Researcher: The target is an Arm DNA-binding domain-containing protein from Odoribacter splanchnicus, possibly just one domain of it.

Target sequence: MEISAICRRDRISKQNEVAIIIRLYHNGIVRKITSGLRIKVDYWDFDNNCLKNGIPNQEHLQYLLDKQIQEFKKRELEYKIQGKNYSIDDIIGIKKKPAMTVEEYFQKIINELSDLGRLNTRDKYKFTLSSLNKFTPVIRKNCYNFDYKIE

Starting minibinder: SPTFYLSKENLKLSERDKLMDTLMGYAKEYEKGGKEAKKAAFDILVDGLNAVLEKVMPKGRPKVKVDPSQTTPSEAIMITANLMYVIDQANQ

Folding the sequences together gives this model.
């Protein structure tokens, strides 16, 4: 995975500031996320994609950037050590939206309860799903996520 | 749309089970039939959902709850299912 910091010449604010963006590239997929850092546009070397030498707080800004990039590299290394497949979204910690219907999700829970031997509880959930199917067509639609942020 | 802030330490599988029990109570009441039973079923659903939402939200942020006057039964069911899925993912 390639990880770099960039700024965009076309995204300069009215206060002559620019956001520092972290660009991630993996398996032909590109993702761009904010670092949360904003700097004066004059502090950025656009030709070399780095902070200019001698700017105010250069060492602190560089430390904050490096810390974020190193955390992503650490997460990638953990996946590689375990032999697991991973995406950029796994590395940056974005929760994926469900790719299944509500009915499919509930069936997954029912199967889980069966595997655990919780058969009375499983039957309650099967009845509930069967009942909802009779009058609640929304359970046959794909799940849509509301925006959740876990702290 | 609003962002729901959730506290990881509060996203227990017991709260997922409460949400499924809420859906069961909704379905049982709804199947009695008639306008009164359908209204009572919706109240069961929203009250159960909001009880879990209050439990799983972090302190120090405004509490967000589902407003029954602004929410359809289909929307409340979808919010419930999505919250159950989020709780599952937090416990993997």
């Amino acid at each position: 995975m390639e990880i770099s910091a960039i700024c965009r010449r076309d995204r300069i604010s009215k206060q002559n500031e620019v956001a520092i963006i972290i660009r991630l590239y993996h398996n032909g997929i590109v993702r761009k996320i904010t670092s949360g850092l904003r700097i004066k546009v004059d502090y950025w070397d656009f030709d070399n994609n780095c902070l200019k030498n001698g700017i105010p707080n250069q060492e602190h800004l560089q430390y904050l950037l490096d810390k974020q990039i190193q955390e992503f590299k650490k997460r990638e290394l953990e996946y590689k050590i375990q032999g697991k497949n991973y995406s950029i979204d796994d590395i940056i910690g974005i929760k994926k939206k469900p790719a299944m219907t509500v009915e499919e999700y509930f069936q997954k829970i029912i199967n889980e309860l069966s595997d655990l031997g919780r058969l009375n509880t499983r039957d309650k959930y099967k009845f509930t799903l069967s009942s909802l199917n009779k009058f609640t067509p929304v359970i046959r639609k794909n799940c849509y996520n509301f925006d959740y942020k876990i702290e | 749309s609003p962002t729901f802030y959730l506290s990881k330490e509060n996203l227990k599988l017991s709260e997922r089970d409460k949400l499924m029990d809420t859906l069961m109570g909704y379905a049982k009441e709804y199947e009695k039939g008639g306008k009164e039973a359908k209204k009572a079923a919706f109240d069961i659903l929203v009250d159960g959902l909001n009880a879990v939402l209050e439990k799983v939200m972090p302190k120090g942020r405004p509490k967000v709850k589902v407003d029954p006057s602004q929410t359809t039964p289909s929307e409340a069911i979808m919010i419930t299912a999505n919250l159950m899925y989020v709780i599952d993912q937090a416990n993997q």

How does this design sit?

Modeller: Every structure and outcome here is a model's prediction, with no assay behind it. The binder has 92 residues, and all higher numbers belong to the target. Binder residues Phe4 to Leu6 form a strand that pairs with the target's backbone from Asp147 to Glu151. Helix 1 lies along target Lys124 to Phe135, while helix 3 meets Val102, Tyr105, Val138 and Tyr148.

Researcher: The first mutant combines Tyr26→Lys and Asp88→Lys. Tyr26, in helix 1, rests against target Leu132 and Phe135, and Asp88, in helix 3, hydrogen-bonds to Tyr105. What happens?

Modeller: It is far less likely to bind, by the model, which finds no reliable placement for it. Putting a charge against a hydrophobic patch and reversing another charge could both cost, but their effects cannot be separated here.

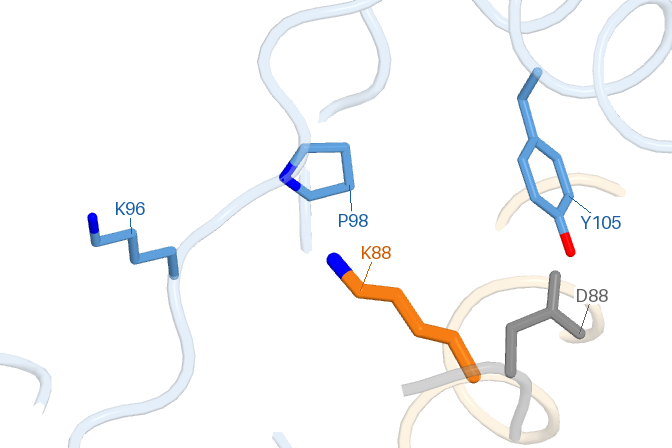
Asp88→Lys is laid onto the earlier pose, with the old side chain gray, the new one orange, and target Lys96, Pro98 and Tyr105 blue. The close-ups each come from a single predicted structure, whose polar contacts are dashed; some don't hold up in repeat predictions, and the text doesn't count them.

Researcher: What about Met78→Gln in helix 3? The methionine touches target Val102, Val138 and Cys143.

Modeller: That is predicted to be harmless, but brings no gain, so the start remains the incumbent, the best design so far. Glutamine keeps Val138, reaches Lys141 and hydrogen-bonds to the Asn142 backbone, perhaps offsetting the lost hydrophobic contact.

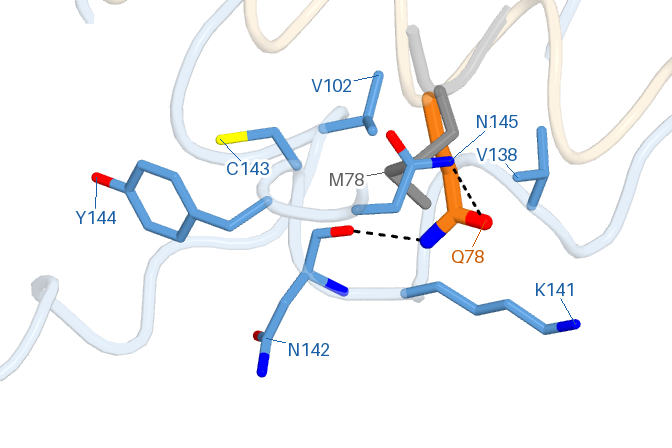
Met78→Gln is shown with target Val102, Val138, Lys141, Asn142 and Cys143.

Researcher: And Tyr5→Lys with Asn82→Gln? Tyr5 lies across target Lys149 and Glu151, and Asn82, in helix 3, hydrogen-bonds to the Tyr144 backbone.

Modeller: The model rates this mutant about as likely to bind as the incumbent, which stays. Lys5 only grazes the tyrosine's partners, and Gln82 settles against Cys143 and Tyr148. Strand pairing uses the backbone, which may make the ring at position 5 dispensable.

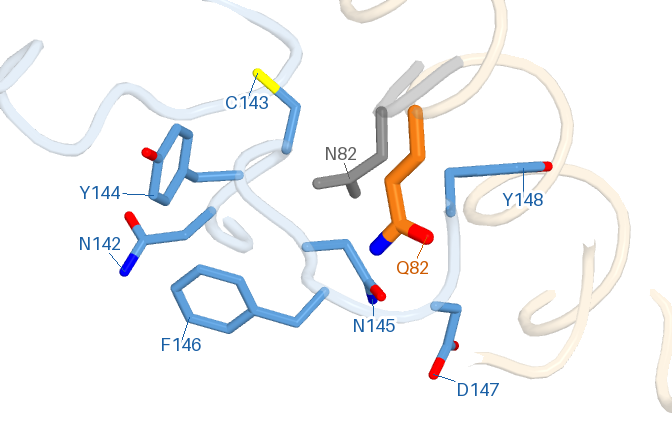
Asn82→Gln appears beside target Cys143, Tyr144 and Tyr148.

Researcher: Take Arg16→Phe with Ala81→Leu. Arg16, in helix 1, hardly reaches target Tyr105, and Ala81, in helix 3, sits against Val102.

Modeller: Together they are predicted to be harmful. Phe16 meets Tyr125, and Leu81 meets Tyr105, Phe106 and Tyr125, but the binder moves, taking its Met20 off Tyr125 and Thr128 and its Leu23 off Phe106. The added bulk probably displaces existing packing, though either replacement could be responsible.

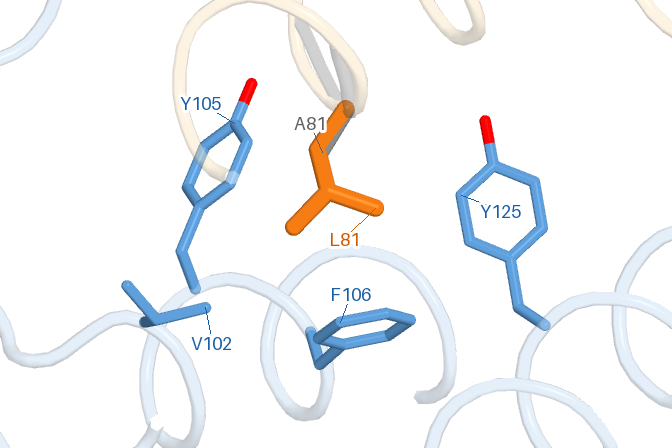
Ala81→Leu is shown with target Val102, Tyr105, Phe106 and Tyr125, the old binder laid onto the new pose.

Researcher: How does Val86→Met fare? This helix 3 valine contacts target Tyr148 and Ile150.

Modeller: Predicted binding is essentially unchanged, and the valine stays. Methionine touches the same pair, so either hydrophobic side chain seems to serve.

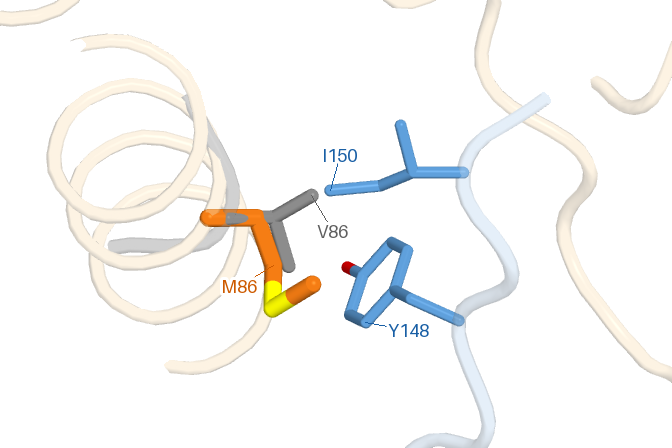
Val86→Met is drawn with target Tyr148 and Ile150.

Researcher: Arg61, in a binder loop, forms a salt bridge with target Glu151. What does Arg61→Asn do?

Modeller: It comes out harmless in the prediction, without displacing the incumbent. Asparagine loses the bridge and scarcely reaches Glu151. That ion pair may contribute little, as is common where water competes for the charges.

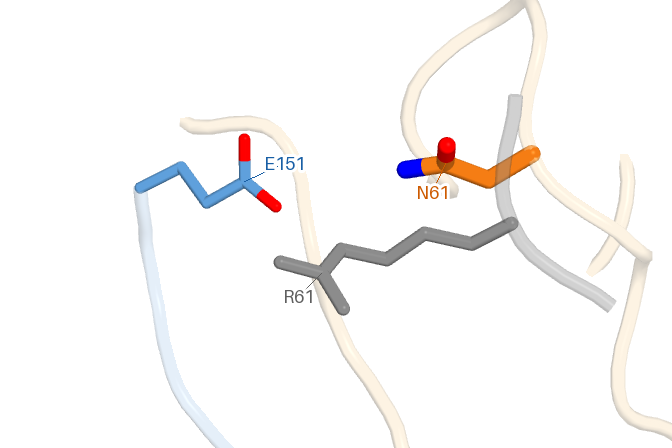
Arg61→Asn is shown with target Glu151.

Researcher: What about Tyr26→Ile alone, where the tyrosine meets target Leu132 and Phe135?

Modeller: By the model, this mutant is less likely to bind. Isoleucine loses Phe135 and only brushes Leu132. Being hydrophobic is apparently insufficient here, and the patch seems to need the ring's reach and broad face.

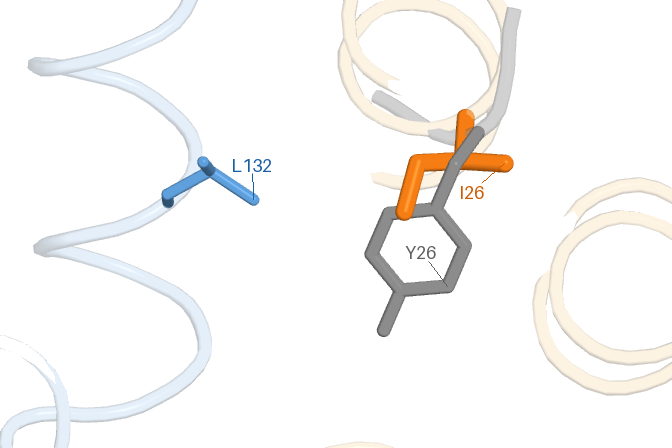
Tyr26→Ile appears with target Leu132, the old binder laid onto the new pose.

Researcher: Consider Ile77→Leu with Met84→Trp, both in helix 3. Ile77 touches target Val138. Met84 touches Tyr105 and Phe106, and its backbone hydrogen-bonds to Tyr105.

Modeller: The pair is predicted to be very harmful. Leu77 adds Thr136 and Trp84 adds Ile109, but the backbone hydrogen bonds from binder positions 84 and 85 to Tyr105 disappear. Tryptophan may be too bulky there, although this mutant does not isolate it.

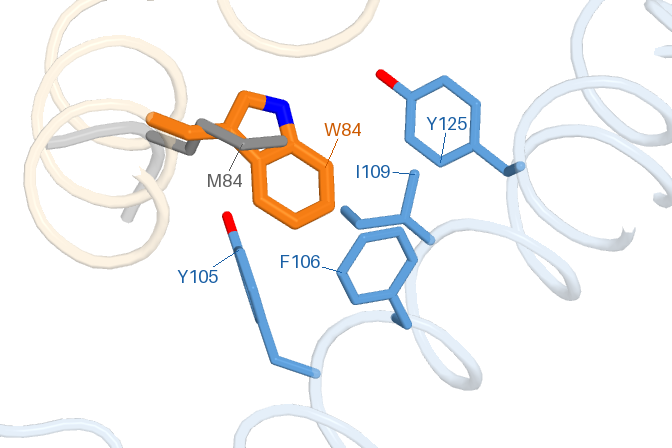
Met84→Trp is drawn among target Tyr105, Phe106, Ile109 and Tyr125.

Researcher: And Tyr5→Asn with Asp88→Met? Tyr5 contacts target Lys149 and Glu151, and Asp88 has its hydrogen bond to Tyr105.

Modeller: Binding becomes less likely, by the model. Asn5 retains little side-chain contact, and Met88 leaves Tyr105 for Leu113. Since an earlier mutant tolerates losing Tyr5, suspicion falls on the missing Asp88 bond, though asparagine also tends to suit strands poorly.

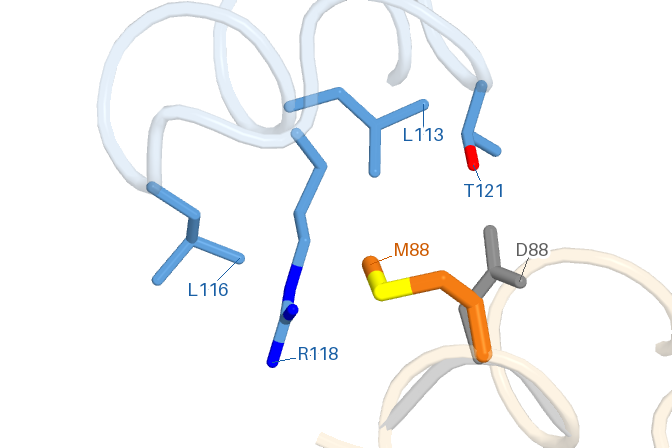
Asp88→Met is shown with target Leu113, Leu116, Arg118 and Thr121, the old binder laid onto the new pose.

Researcher: Met20, in helix 1, lies against target Tyr125 and Thr128. What does Met20→Phe do?

Modeller: This replacement is predicted to be helpful, and the mutant becomes the incumbent. Phenylalanine keeps both partners and adds Phe106 and Lys124. Its rigid ring probably fills the space between these target helices better than the flexible methionine.

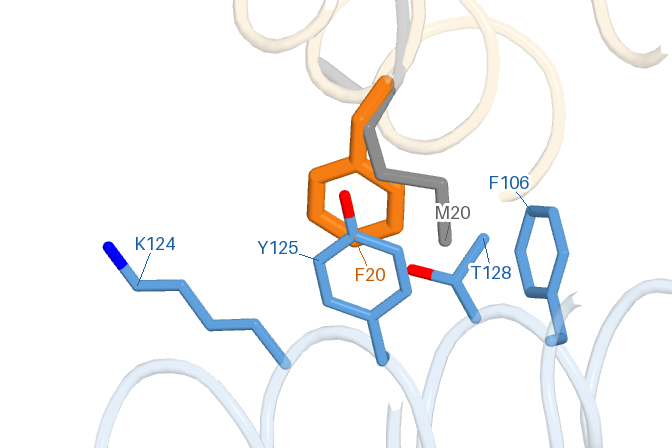
Met20→Phe appears with target Phe106, Lys124, Tyr125 and Thr128, the old binder laid onto the new pose.

Researcher: On that background, what about Ile77→Val with Ile79→Arg in helix 3? Ile77 now touches target Thr136, and Ile79 only skims Phe146.

Modeller: The model makes this mutant more likely to bind, so both replacements join Phe20 in the incumbent. Val77 keeps Thr136. Arg79 forms a salt bridge with Asp147 and a backbone hydrogen bond to Tyr148, a residue that binder Phe4 and Leu83 also come to touch. Charge pairing or closer packing could explain the gain, but neither replacement is assessed alone.

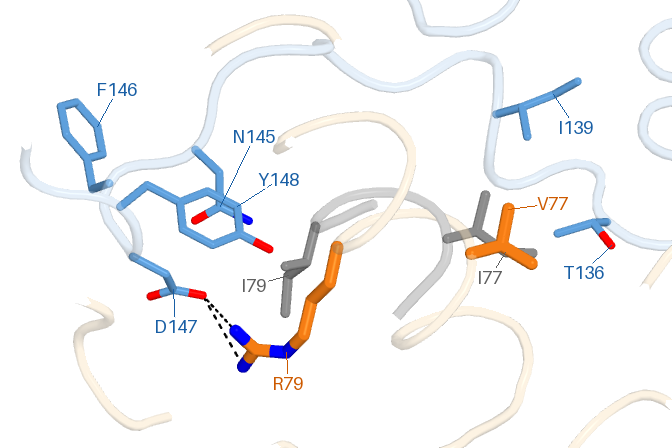
Ile77→Val and Ile79→Arg are shown with target Thr136, Phe146, Asp147 and Tyr148.

Researcher: Take Lys8→Trp with Tyr30→Ile. Lys8, in the loop after the strand, touches target Ile150, and Tyr30, in helix 1, leans on Phe135.

Modeller: The predicted effect is severely harmful. Trp8 finds no lasting partner, Ile30 hardly reaches Phe135, and the binder shifts, losing helix 3 contacts with Phe106, Val138 and Tyr144. Isoleucine may be too short, as at position 26, but the tryptophan could matter as much.

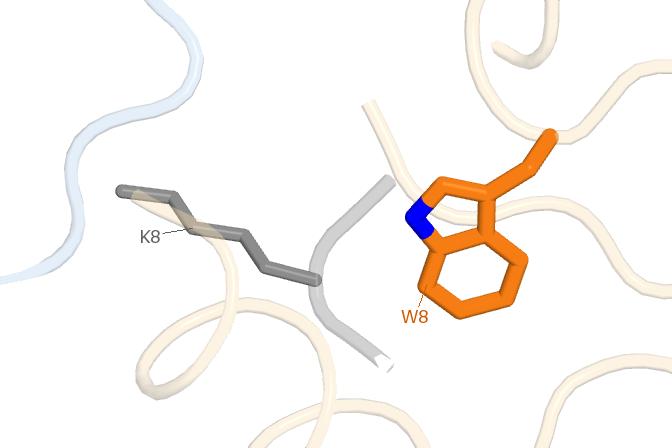
Lys8→Trp is shown with the old binder laid onto the new pose and no target residue near enough to draw.

Researcher: How about Phe20→Leu with Gln92→Met? Phe20 contacts target Phe106, Lys124, Tyr125 and Thr128, while Gln92, at the binder's end, just brushes Lys108.

Modeller: This mutant is less likely to bind than the incumbent, by the model. Leu20 reaches the same residues, and Met92 holds no consistent contact, so the partners alone explain little. Leucine may fill the site less fully, and binder Glu31 also loses its hydrogen bond to Ser131.

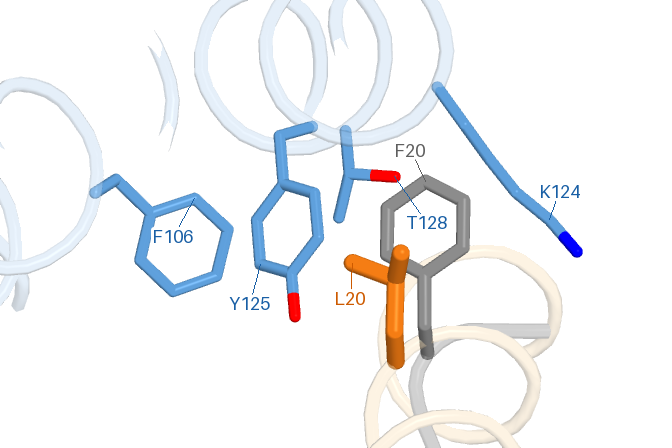
Phe20→Leu is drawn with target Phe106, Lys124, Tyr125 and Thr128.

Researcher: What of Tyr30→Met with Arg79→Val? Tyr30 rests on target Phe135, and Arg79 bonds with Asp147 and Tyr148.

Modeller: They are predicted to be harmless, and the incumbent stays. Met30 keeps Phe135, while Val79 trades the polar bonds for contact with Tyr144 and Phe146. The salt bridge therefore looks replaceable, at least alongside Met30.

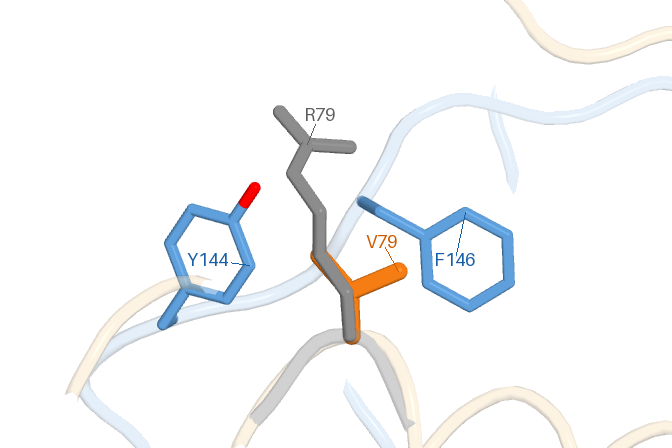
Arg79→Val appears with target Tyr144 and Phe146, the old binder laid onto the new pose.

Researcher: And Arg61→Met with Asn82→Ser? Arg61 pairs with target Glu151. Asn82 touches Cys143, Tyr144 and Tyr148 and hydrogen-bonds to the Tyr144 backbone.

Modeller: By the model, binding is far less likely. The binder changes position, Met61 has no stable contact, and Ser82 touches only Cys143, bonding to its backbone. Earlier mutants tolerate losing the Arg61 bridge or having glutamine at 82, so serine's short reach is the likelier cause, though unproven.

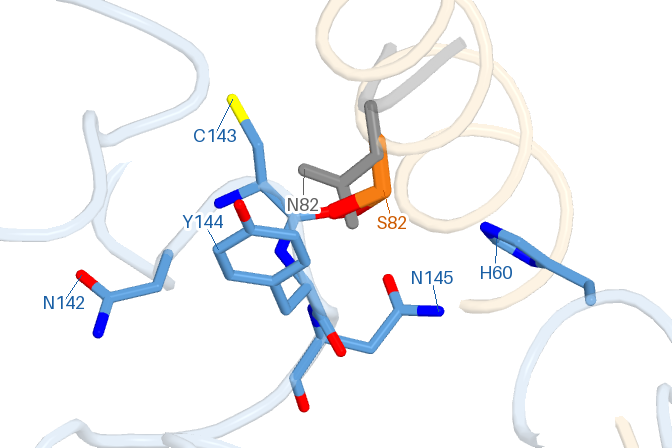
Asn82→Ser is shown with target Asn142, Cys143, Tyr144 and Asn145, the old binder laid onto the new pose.

Researcher: Which design ranks best overall?

Modeller: The one carrying Met20→Phe, Ile77→Val and Ile79→Arg. By the model it is far more likely to bind than the start, and its interface is predicted with confidence.

Final sequence: SPTFYLSKENLKLSERDKLFDTLMGYAKEYEKGGKEAKKAAFDILVDGLNAVLEKVMPKGRPKVKVDPSQTTPSEAVMRTANLMYVIDQANQ

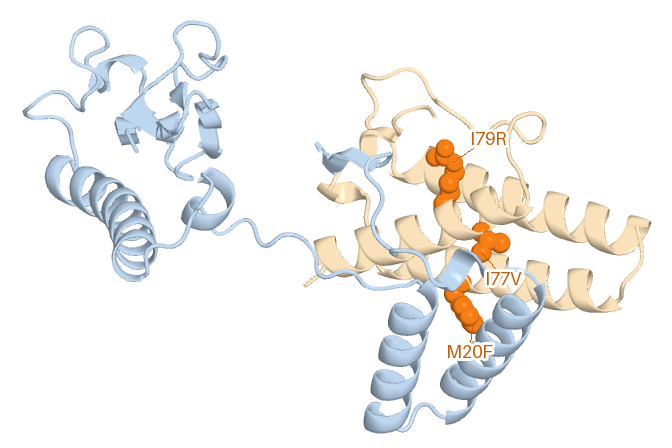
The whole final complex is shown with the target pale blue, the binder pale orange and the side chains that differ from the start as orange spheres.

Researcher: So what does this target want from a binder?

Modeller: The predictions favor a strand at binder positions 4 to 6, paired with the target's backbone, and two closely fitted helices. On helix 1, they favor phenylalanine at 20 between target Phe106 and Tyr125, tyrosine at 26 against Leu132 and Phe135, and a side chain at 30 long enough to reach Phe135, such as tyrosine or methionine.

On helix 3, they favor keeping Met84 and Asp88 against target Tyr105, a small residue at 81 and an amide at 82, though those readings all rest on paired replacements. Val77 and Arg79 are favored together. Binder positions 5, 61, 78, 79 and 86 show some latitude.

The predictions argue against isoleucine at 26 and, less certainly, against shortening 20, 30 or 82, adding bulk at 8, 16, 81 or 84, or putting lysine at 26 and 88. New contacts seem to count for little when they disturb the existing fit.